The target is a DUF995 domain-containing protein from Phyllobacterium, and the sequence shown may be just one domain of it.

Target sequence: MAQDASWPTVTEEDLRKAITGTTLTGEVKAEPPFNFSEFLASDGKSRGKMIECCKPEQVVTKGMSYAGEWTLEKDSLCLTYEGEEQKICWRLQVKGDRFRMVDHQFGRVGEGQIRPGNPDNL

Starting binder, a 68-residue minibinder: MSDEELRELLKDLEEVVENSDKVVDVAKGFRKVWRKYGLNELADEIKGNIETLSIIIKIIRELRKKFQ

Co-folded model of the target and the binder:
Amino acid sequence: MAQDASWPTVTEEDLRKAITGTTLTGEVKAEPPFNFSEFLASDGKSRGKMIECCKPEQVVTKGMSYAGEWTLEKDSLCLTYEGEEQKICWRLQVKGDRFRMVDHQFGRVGEGQIRPGNPDNL
Amino acid sequence: MSDEELRELLKDLEEVVENSDKVVDVAKGFRKVWRKYGLNELADEIKGNIETLSIIIKIIRELRKKFQ
């Protein structure tokens, strides 16, 4: 996919329409990087799998499960993971069926595909 | 810590990963292992978030390569 010079920051309502009831499947460029698939249910619950190695298609079969609750704050996706008290927020950019996760300090820290529904049965 | 103690620590951490299907359970297991070896500050710092656990798992795998 070609990279545009910039992706627009969408409104909270547009972001909600784009990602509610979808599965975000992608990679976080952390140290180390990891792959994930995460279903954002319409009731505000999130469920996912992650693996710090391997190809993206192995996330569901070999990954570790995690869960939490998600909310939106303006253009940011915020998650409170099971076992944690504090939420973690990322600015989320969307274009078509693609997303980018943006950190204020480090820029684009993740990216992937927005897949309708819960195709990985998370 | 001696090399033998470090190898035992790494084996215990690997067993936590092998026996856990959920990220939050890996975090609980790692806390118990760190406390077993007297590393209470590290145990108190471990959180259940995915990025922290990914970093620790990567470190364990790199150390395993060195001690094979």
């Amino acid at each position: 996919m070609a990279q545009d010079a910039s992706w627009p920051t969408v409104t909270e309502e547009d972001l909600r329409k784009a990602i509610t009831g979808t599965t975000l499947t992608g990679e976080v460029k952390a140290e180390p990087p990891f792959n994930f698939s995460e279903f954002l249910a319409s009731d505000g619950k999130s469920r996912g799998k992650m693996i710090e190695c391997c190809k993206p298609e192995q996330v569901v079969t070999k990954g570790m499960s995690y869960a939490g609750e998600w909310t939106l704050e303006k253009d940011s996706l915020c998650l409170t993971y099971e076992g944690e008290e504090q939420k973690i927020c990322w600015r989320l950019q969307v274009k078509g069926d693609r997303f980018r996760m943006v950190d204020h300090q480090f820029g684009r820290v993740g990216e992937g595909q927005i897949r309708p529904g819960n195709p990985d049965n998370l | 810590m001696s090399d033998e103690e470090l190898r035992e620590l790494l084996k215990d951490l690997e067993e936590v990963v092998e026996n856990s299907d959920k990220v939050v359970d890996v975090a609980k297991g790692f806390r118990k292992v760190w406390r077993k070896y007297g590393l209470n500050e590290l145990a108190d710092e471990i959180k259940g978030n995915i990025e922290t656990l990914s970093i620790i798992i990567k470190i364990i795998r790199e150390l395993r390569k060195k001690f094979q």

The target's site combines strand residues, among them F34, M50, E52, M64, S65, Y66 and Y81, with loop residues such as E31, P32, V59, V60 and E84. All structures and binding effects described here are computed, and none is measured. Edits always name binder residues, and each mutant is made from, and compared with, the working design, the best one so far.

Q: Binder D21, in a loop, shares a backbone hydrogen bond with target S65, while binder S54, in helix 4, grazes target P32, P33, F34, M50 and E52. What does D21S/S54V do?

A: It is predicted to impair binding. The mutant has no reliable placement on the target, so there are no new contacts to explain the result, and neither edit can be singled out.

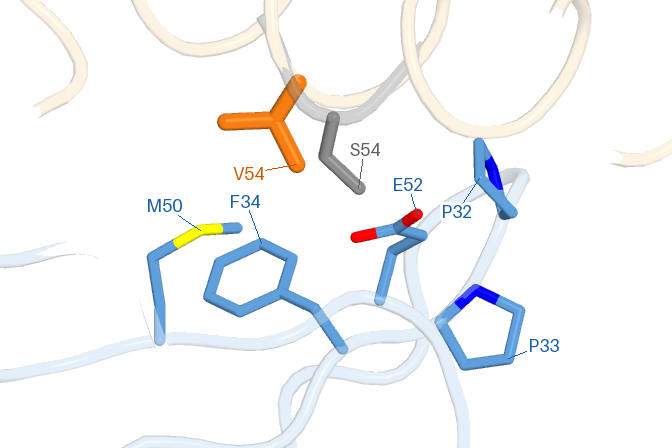
S54V, laid onto the earlier design's pose near target P32, F34, M50 and E52, with the old side chain gray, the new one orange and target residues blue. Here and below, any dashes link polar atoms that lie close in one sampled model; the text goes by what most predictions agree on, which may be fewer bonds.

Q: Binder E51, also in helix 4, rests against target F34. What happens with D21S/E51M?

A: The prediction is impaired binding, again without a trustworthy pose. The shared edit, D21S, is a suspect, but it is not tested alone. The starting sequence remains the working design.

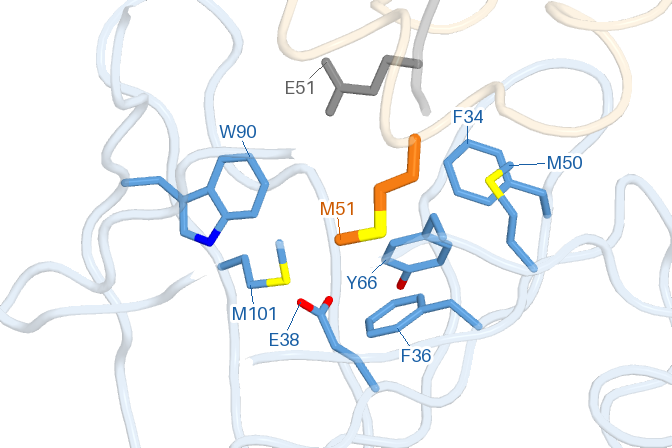
E51M, with target residues including F34, M50, Y66 and W90.

Q: Binder I50, at the start of helix 4, sits against target F34, M50, Y66 and Y81. How does I50P fare?

A: This edit is predicted to improve binding greatly, and it enters the working design. Proline touches the same four residues. Elsewhere, binder R31 gains a salt bridge to target E84, and binder E18 and D21 gain hydrogen bonds involving backbone with target K62 and S65, respectively, although binder K58 leaves target P32. Proline suits the first turn of a helix, and its ring fits well against aromatic faces, so it may steady the binder at this hydrophobic patch.

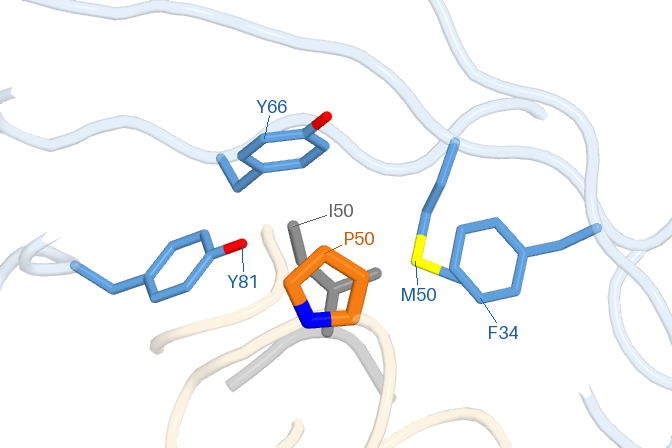
I50P, with target F34, M50, Y66 and Y81.

Q: The backbone of binder G48, in a loop, hydrogen-bonds to target E84. Binder S54 now touches target F34 and hydrogen-bonds to the backbone of target P32. What about G48A/S54M?

A: The pair is predicted to improve binding, and both edits join I50P in the working design. Alanine keeps the hydrogen bond and also presses against target E84, while methionine reaches target A30, P32, F34, M50 and E52. Binder K58 gains a salt bridge to target E31, and binder R61 a hydrogen bond to the backbone of target C53. A long, flexible, nonpolar chain plausibly fills space that serine leaves open, but the credit belongs to the pair.

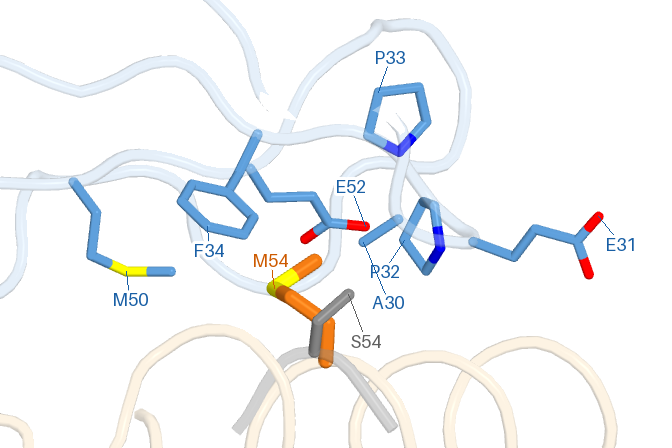
S54M, with target residues including A30, P32, F34, M50 and E52.

Q: Binder N49, just before helix 4, lies against target Y81 and I88, and binder K58 has its salt bridge to target E31. What follows from N49A/K58E?

A: Binding is predicted to be impaired. Alanine keeps target Y81 but loses I88, and glutamate only brushes target E31 and P32. Binder R61 also loses its hydrogen bond to target C53. The shorter side chain and the reversed charge could each contribute.

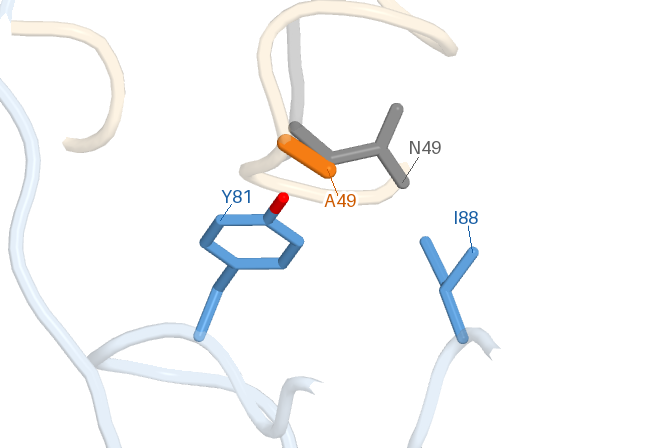
N49A, with target Y81 and I88.

Q: Suppose binder K58, the partner of target E31, is changed alone. What does K58E do?

A: It is predicted to impair binding. Glutamate settles against target P32, the salt bridge is gone, and binder E51 ends up near the like charge of target D103. The likely lesson is that an acidic target loop prefers a positive neighbor.

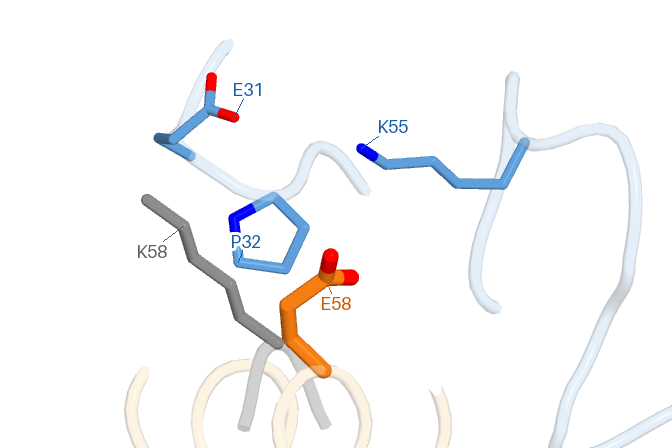
K58E, with target E31, P32 and K55.

Q: Binder I46, in a loop, scarcely reaches target E84, and binder E51 leans on target F34. Where does I46V/E51A leave us?

A: Predicted binding is essentially unchanged, and the working design stays as it is. Valine remains marginal at target E84, alanine has no lasting contact, and a few contacts elsewhere lapse. Neither original side chain seems essential, unless the edits offset each other.

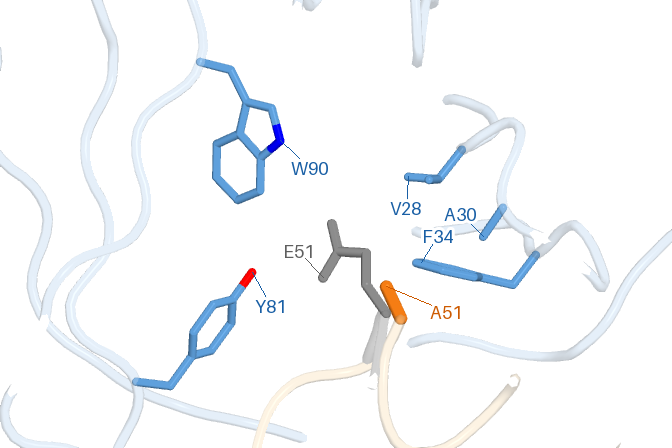
E51A, with target residues including F34, Y81 and W90.

Q: Binder K47, in a loop, lies against target E84, and binder P50 against target F34, M50, Y66 and Y81. What is the effect of K47Q/P50A?

A: The mutant is predicted to impair binding severely, and no dependable pose emerges. Alanine lacks proline's rigidity and covers less surface, which would fit the earlier gain from I50P. However, glutamine also removes a positive charge beside an acid, so the blame cannot be divided.

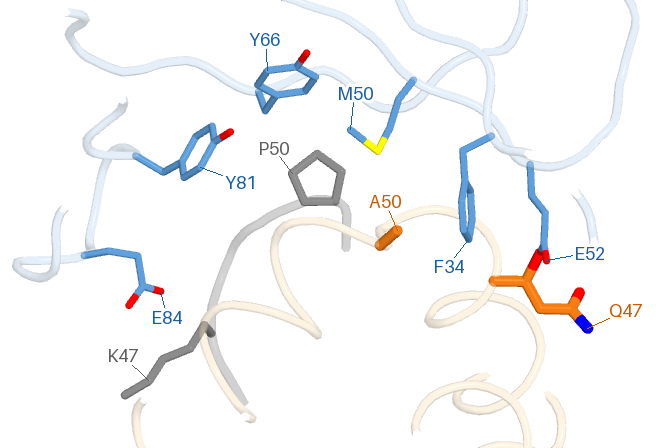
P50A and K47Q, with target residues including F34, Y66, Y81 and E84.

Q: Binder R61, in helix 4, forms a salt bridge with target E52, hydrogen-bonds to the backbones of target C53 and E57, and touches target P32. Binder R64, a turn later, rests on target V59. What comes of R61F/R64E?

A: A large impairment of binding is predicted. Neither new residue holds a steady contact, and even binder P50 loses target F34. Phenylalanine cannot replace arginine's charge or hydrogen bonds, and glutamate brings negative charge toward an already acidic region. Either may be costly.

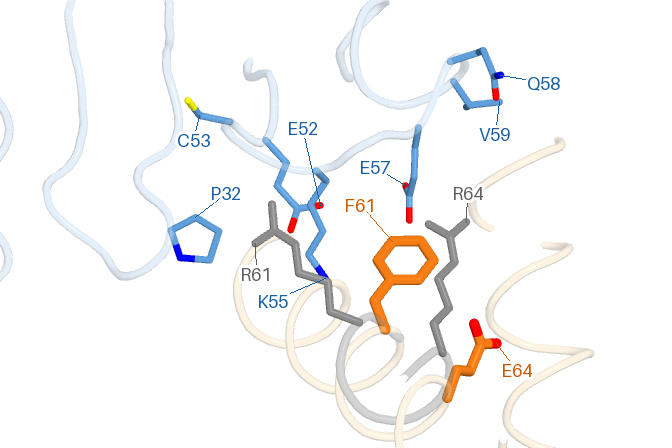
R61F and R64E, with target residues including E52, C53, E57 and V59.

Q: Return to binder N49, which touches target Y81 and I88. What does N49A do by itself?

A: Alone, it is predicted to impair binding strongly. Alanine again retains only target Y81, and binder V17, M54 and K58 lose packing with target V60, A30 and E31, respectively. Asparagine often caps the start of a helix, so it may position helix 4 as well as touch the target. The contacts do not explain why the loss is milder when K58E is also present.

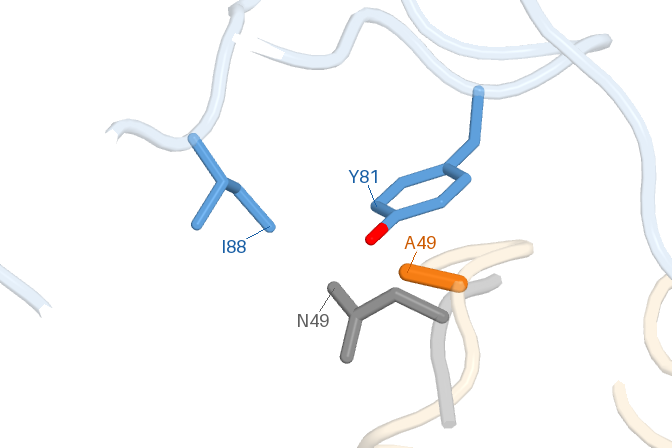
N49A, beside target Y81 and I88.

Q: Binder M54 contacts target A30, P32, F34, M50 and E52, and binder I57, in the same helix, contacts target P32, E52, V59 and V60. How does M54E/I57Q compare?

A: It is predicted to impair binding. Glutamate finds a salt bridge with target R108, and glutamine hydrogen-bonds to target E52 and the backbone of target P32. Yet position 54 gives up target P32, M50 and E52, and position 57 both target valines. The new polar bonds apparently fail to repay the lost hydrophobic packing, though the two edits are not separated.

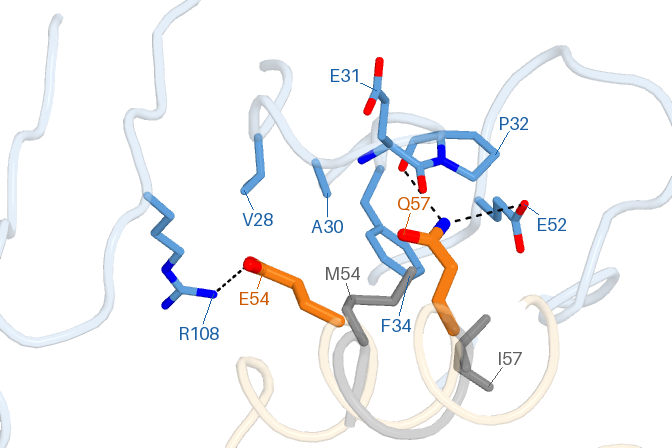
M54E and I57Q, with target residues including P32, F34, E52 and R108.

Q: Binder E51 touches target F34. What if it is shortened by one carbon, as E51D?

A: Impaired binding is the prediction. Aspartate makes no persistent contact, and binder M54 loses target A30 and E52. Losing target F34 is probably not the whole reason, since alanine loses it too in I46V/E51A at no evident cost. Aspartate may instead support the helix poorly, or hold its charge too near the hydrophobic patch.

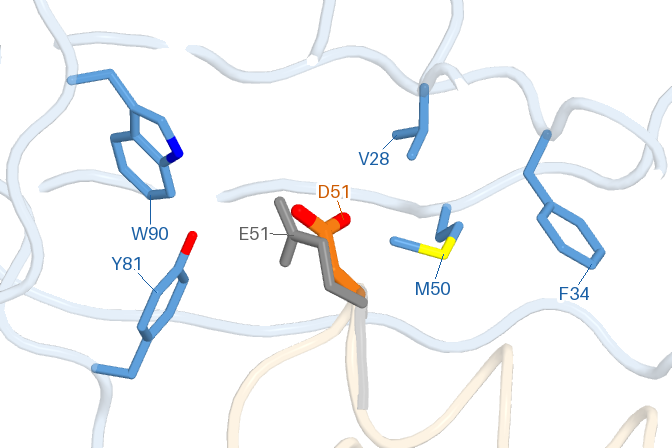
E51D, with target residues including F34, M50 and W90.

Q: Binder R64 rests on target V59. What do we get from R64V?

A: This edit is predicted to impair binding sharply. Valine has no stable contact and the binder shifts, with binder V17, V23 and P50 losing target V60, M50 and F34, respectively. Arginine's reach may anchor this end of the helix, a job that neither valine nor the earlier glutamate appears to do.

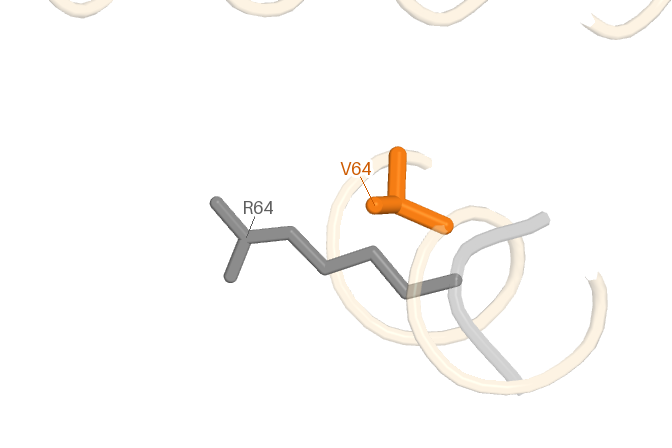
R64V, with the old binder laid onto the new pose and no target residue close enough to draw.

Q: Binder V26, in helix 2, sits against target M64. What does V26A bring?

A: Binding is predicted to be heavily impaired, and the mutant cannot be placed with confidence. Removing two methyl groups may leave a gap against the methionine or loosen the binder's own fold, but there is no pose to confirm either.

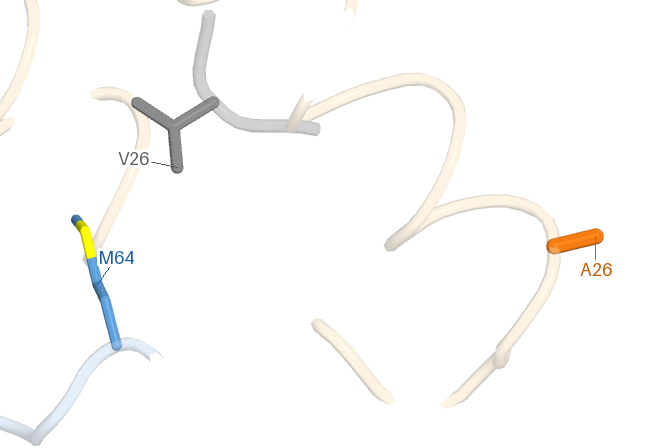
V26A, laid onto the earlier design's pose beside target M64.

Q: Binder R31, in helix 2, forms a salt bridge with target E84, which binder K47 also touches. What about R31K/K47E?

A: Together they are predicted to impair binding greatly. Lysine does not sustain the bridge, glutamate hardly meets target E84, and several hydrophobic contacts elsewhere vanish. Lysine's shorter reach and repulsion between the two acids are both plausible causes.

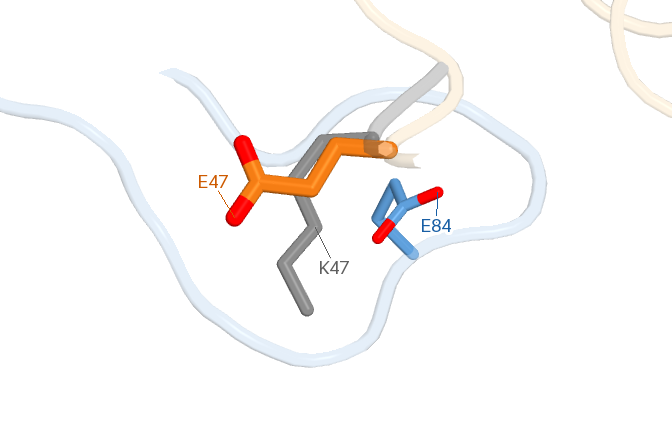
K47E, with target E84.

Q: Consider again binder V26, against target M64. How does V26N fare?

A: It is predicted to impair binding, though less than V26A. Asparagine still touches target M64, but binder V17 and V23 lose target V60 and M50, and binder D21 loses one hydrogen bond to target S65. Both size and nonpolar character seem to count: asparagine preserves the bulk but is a poorer match for methionine.

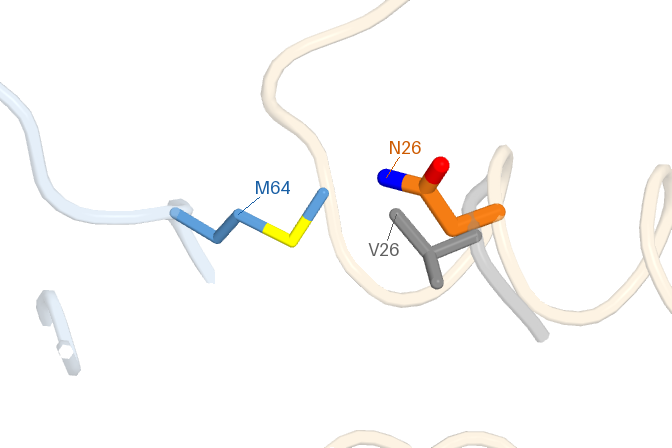
V26N, with target M64.

Q: Binder V17, in helix 1, nestles against target V59 and V60. What happens with V17W?

A: The prediction is a major impairment of binding. Tryptophan keeps target V60, adds M64 and hydrogen-bonds to the backbone of target K62, but gives up V59. Binder E51, M54 and R61 lose contacts with target F34, A30 and C53, respectively. The large ring probably nudges helix 4 out of its best fit.

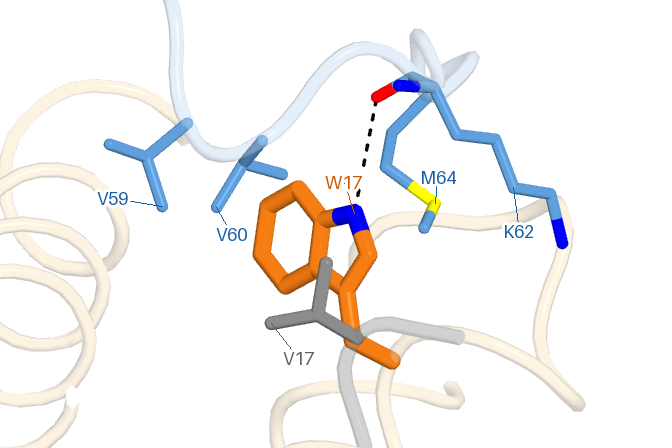
V17W, with target V59, V60, K62 and M64.

The best design overall is therefore G48A/I50P/S54M, predicted to bind far better than the start, with a confidently modelled interface.

Final sequence: MSDEELRELLKDLEEVVENSDKVVDVAKGFRKVWRKYGLNELADEIKANPETLMIIIKIIRELRKKFQ

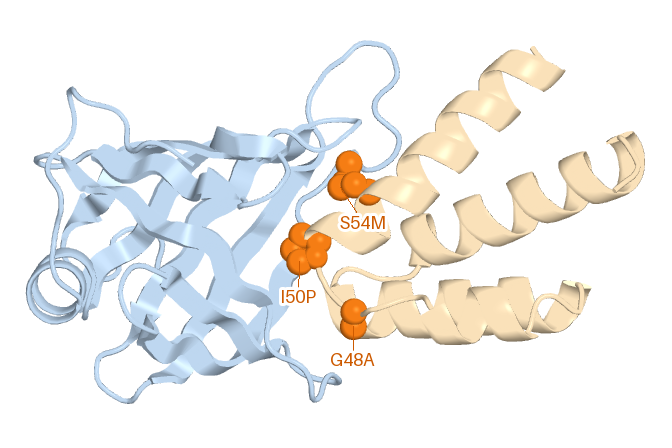
The final complex, with the target pale blue, the binder pale orange and side chains that differ from the start as orange spheres.

What does this target want? The predictions favor a hydrophobic center: binder P50 against target F34, M50, Y66 and Y81, preceded by N49, with nonpolar M54 and I57 further along the helix. Methionine at 54 and alanine at 48 are supported as a pair. Modestly sized nonpolar side chains suit binder positions 17 and 26, facing target V59, V60 and M64, while binder D21 and V23 pair their backbones with target S65.

Around that center, the predictions favor positive binder residues: K58 at target E31, R64 over target V59 and, on evidence from paired edits, R61 at target E52 and both R31 and K47 at target E84. Binder positions 46 and 51 look more forgiving, apart from aspartate at 51. The predictions argue against acids facing the target's acidic loops, polar replacements in the hydrophobic center, shortening binder N49, V26 or R64, and a bulky ring at binder position 17.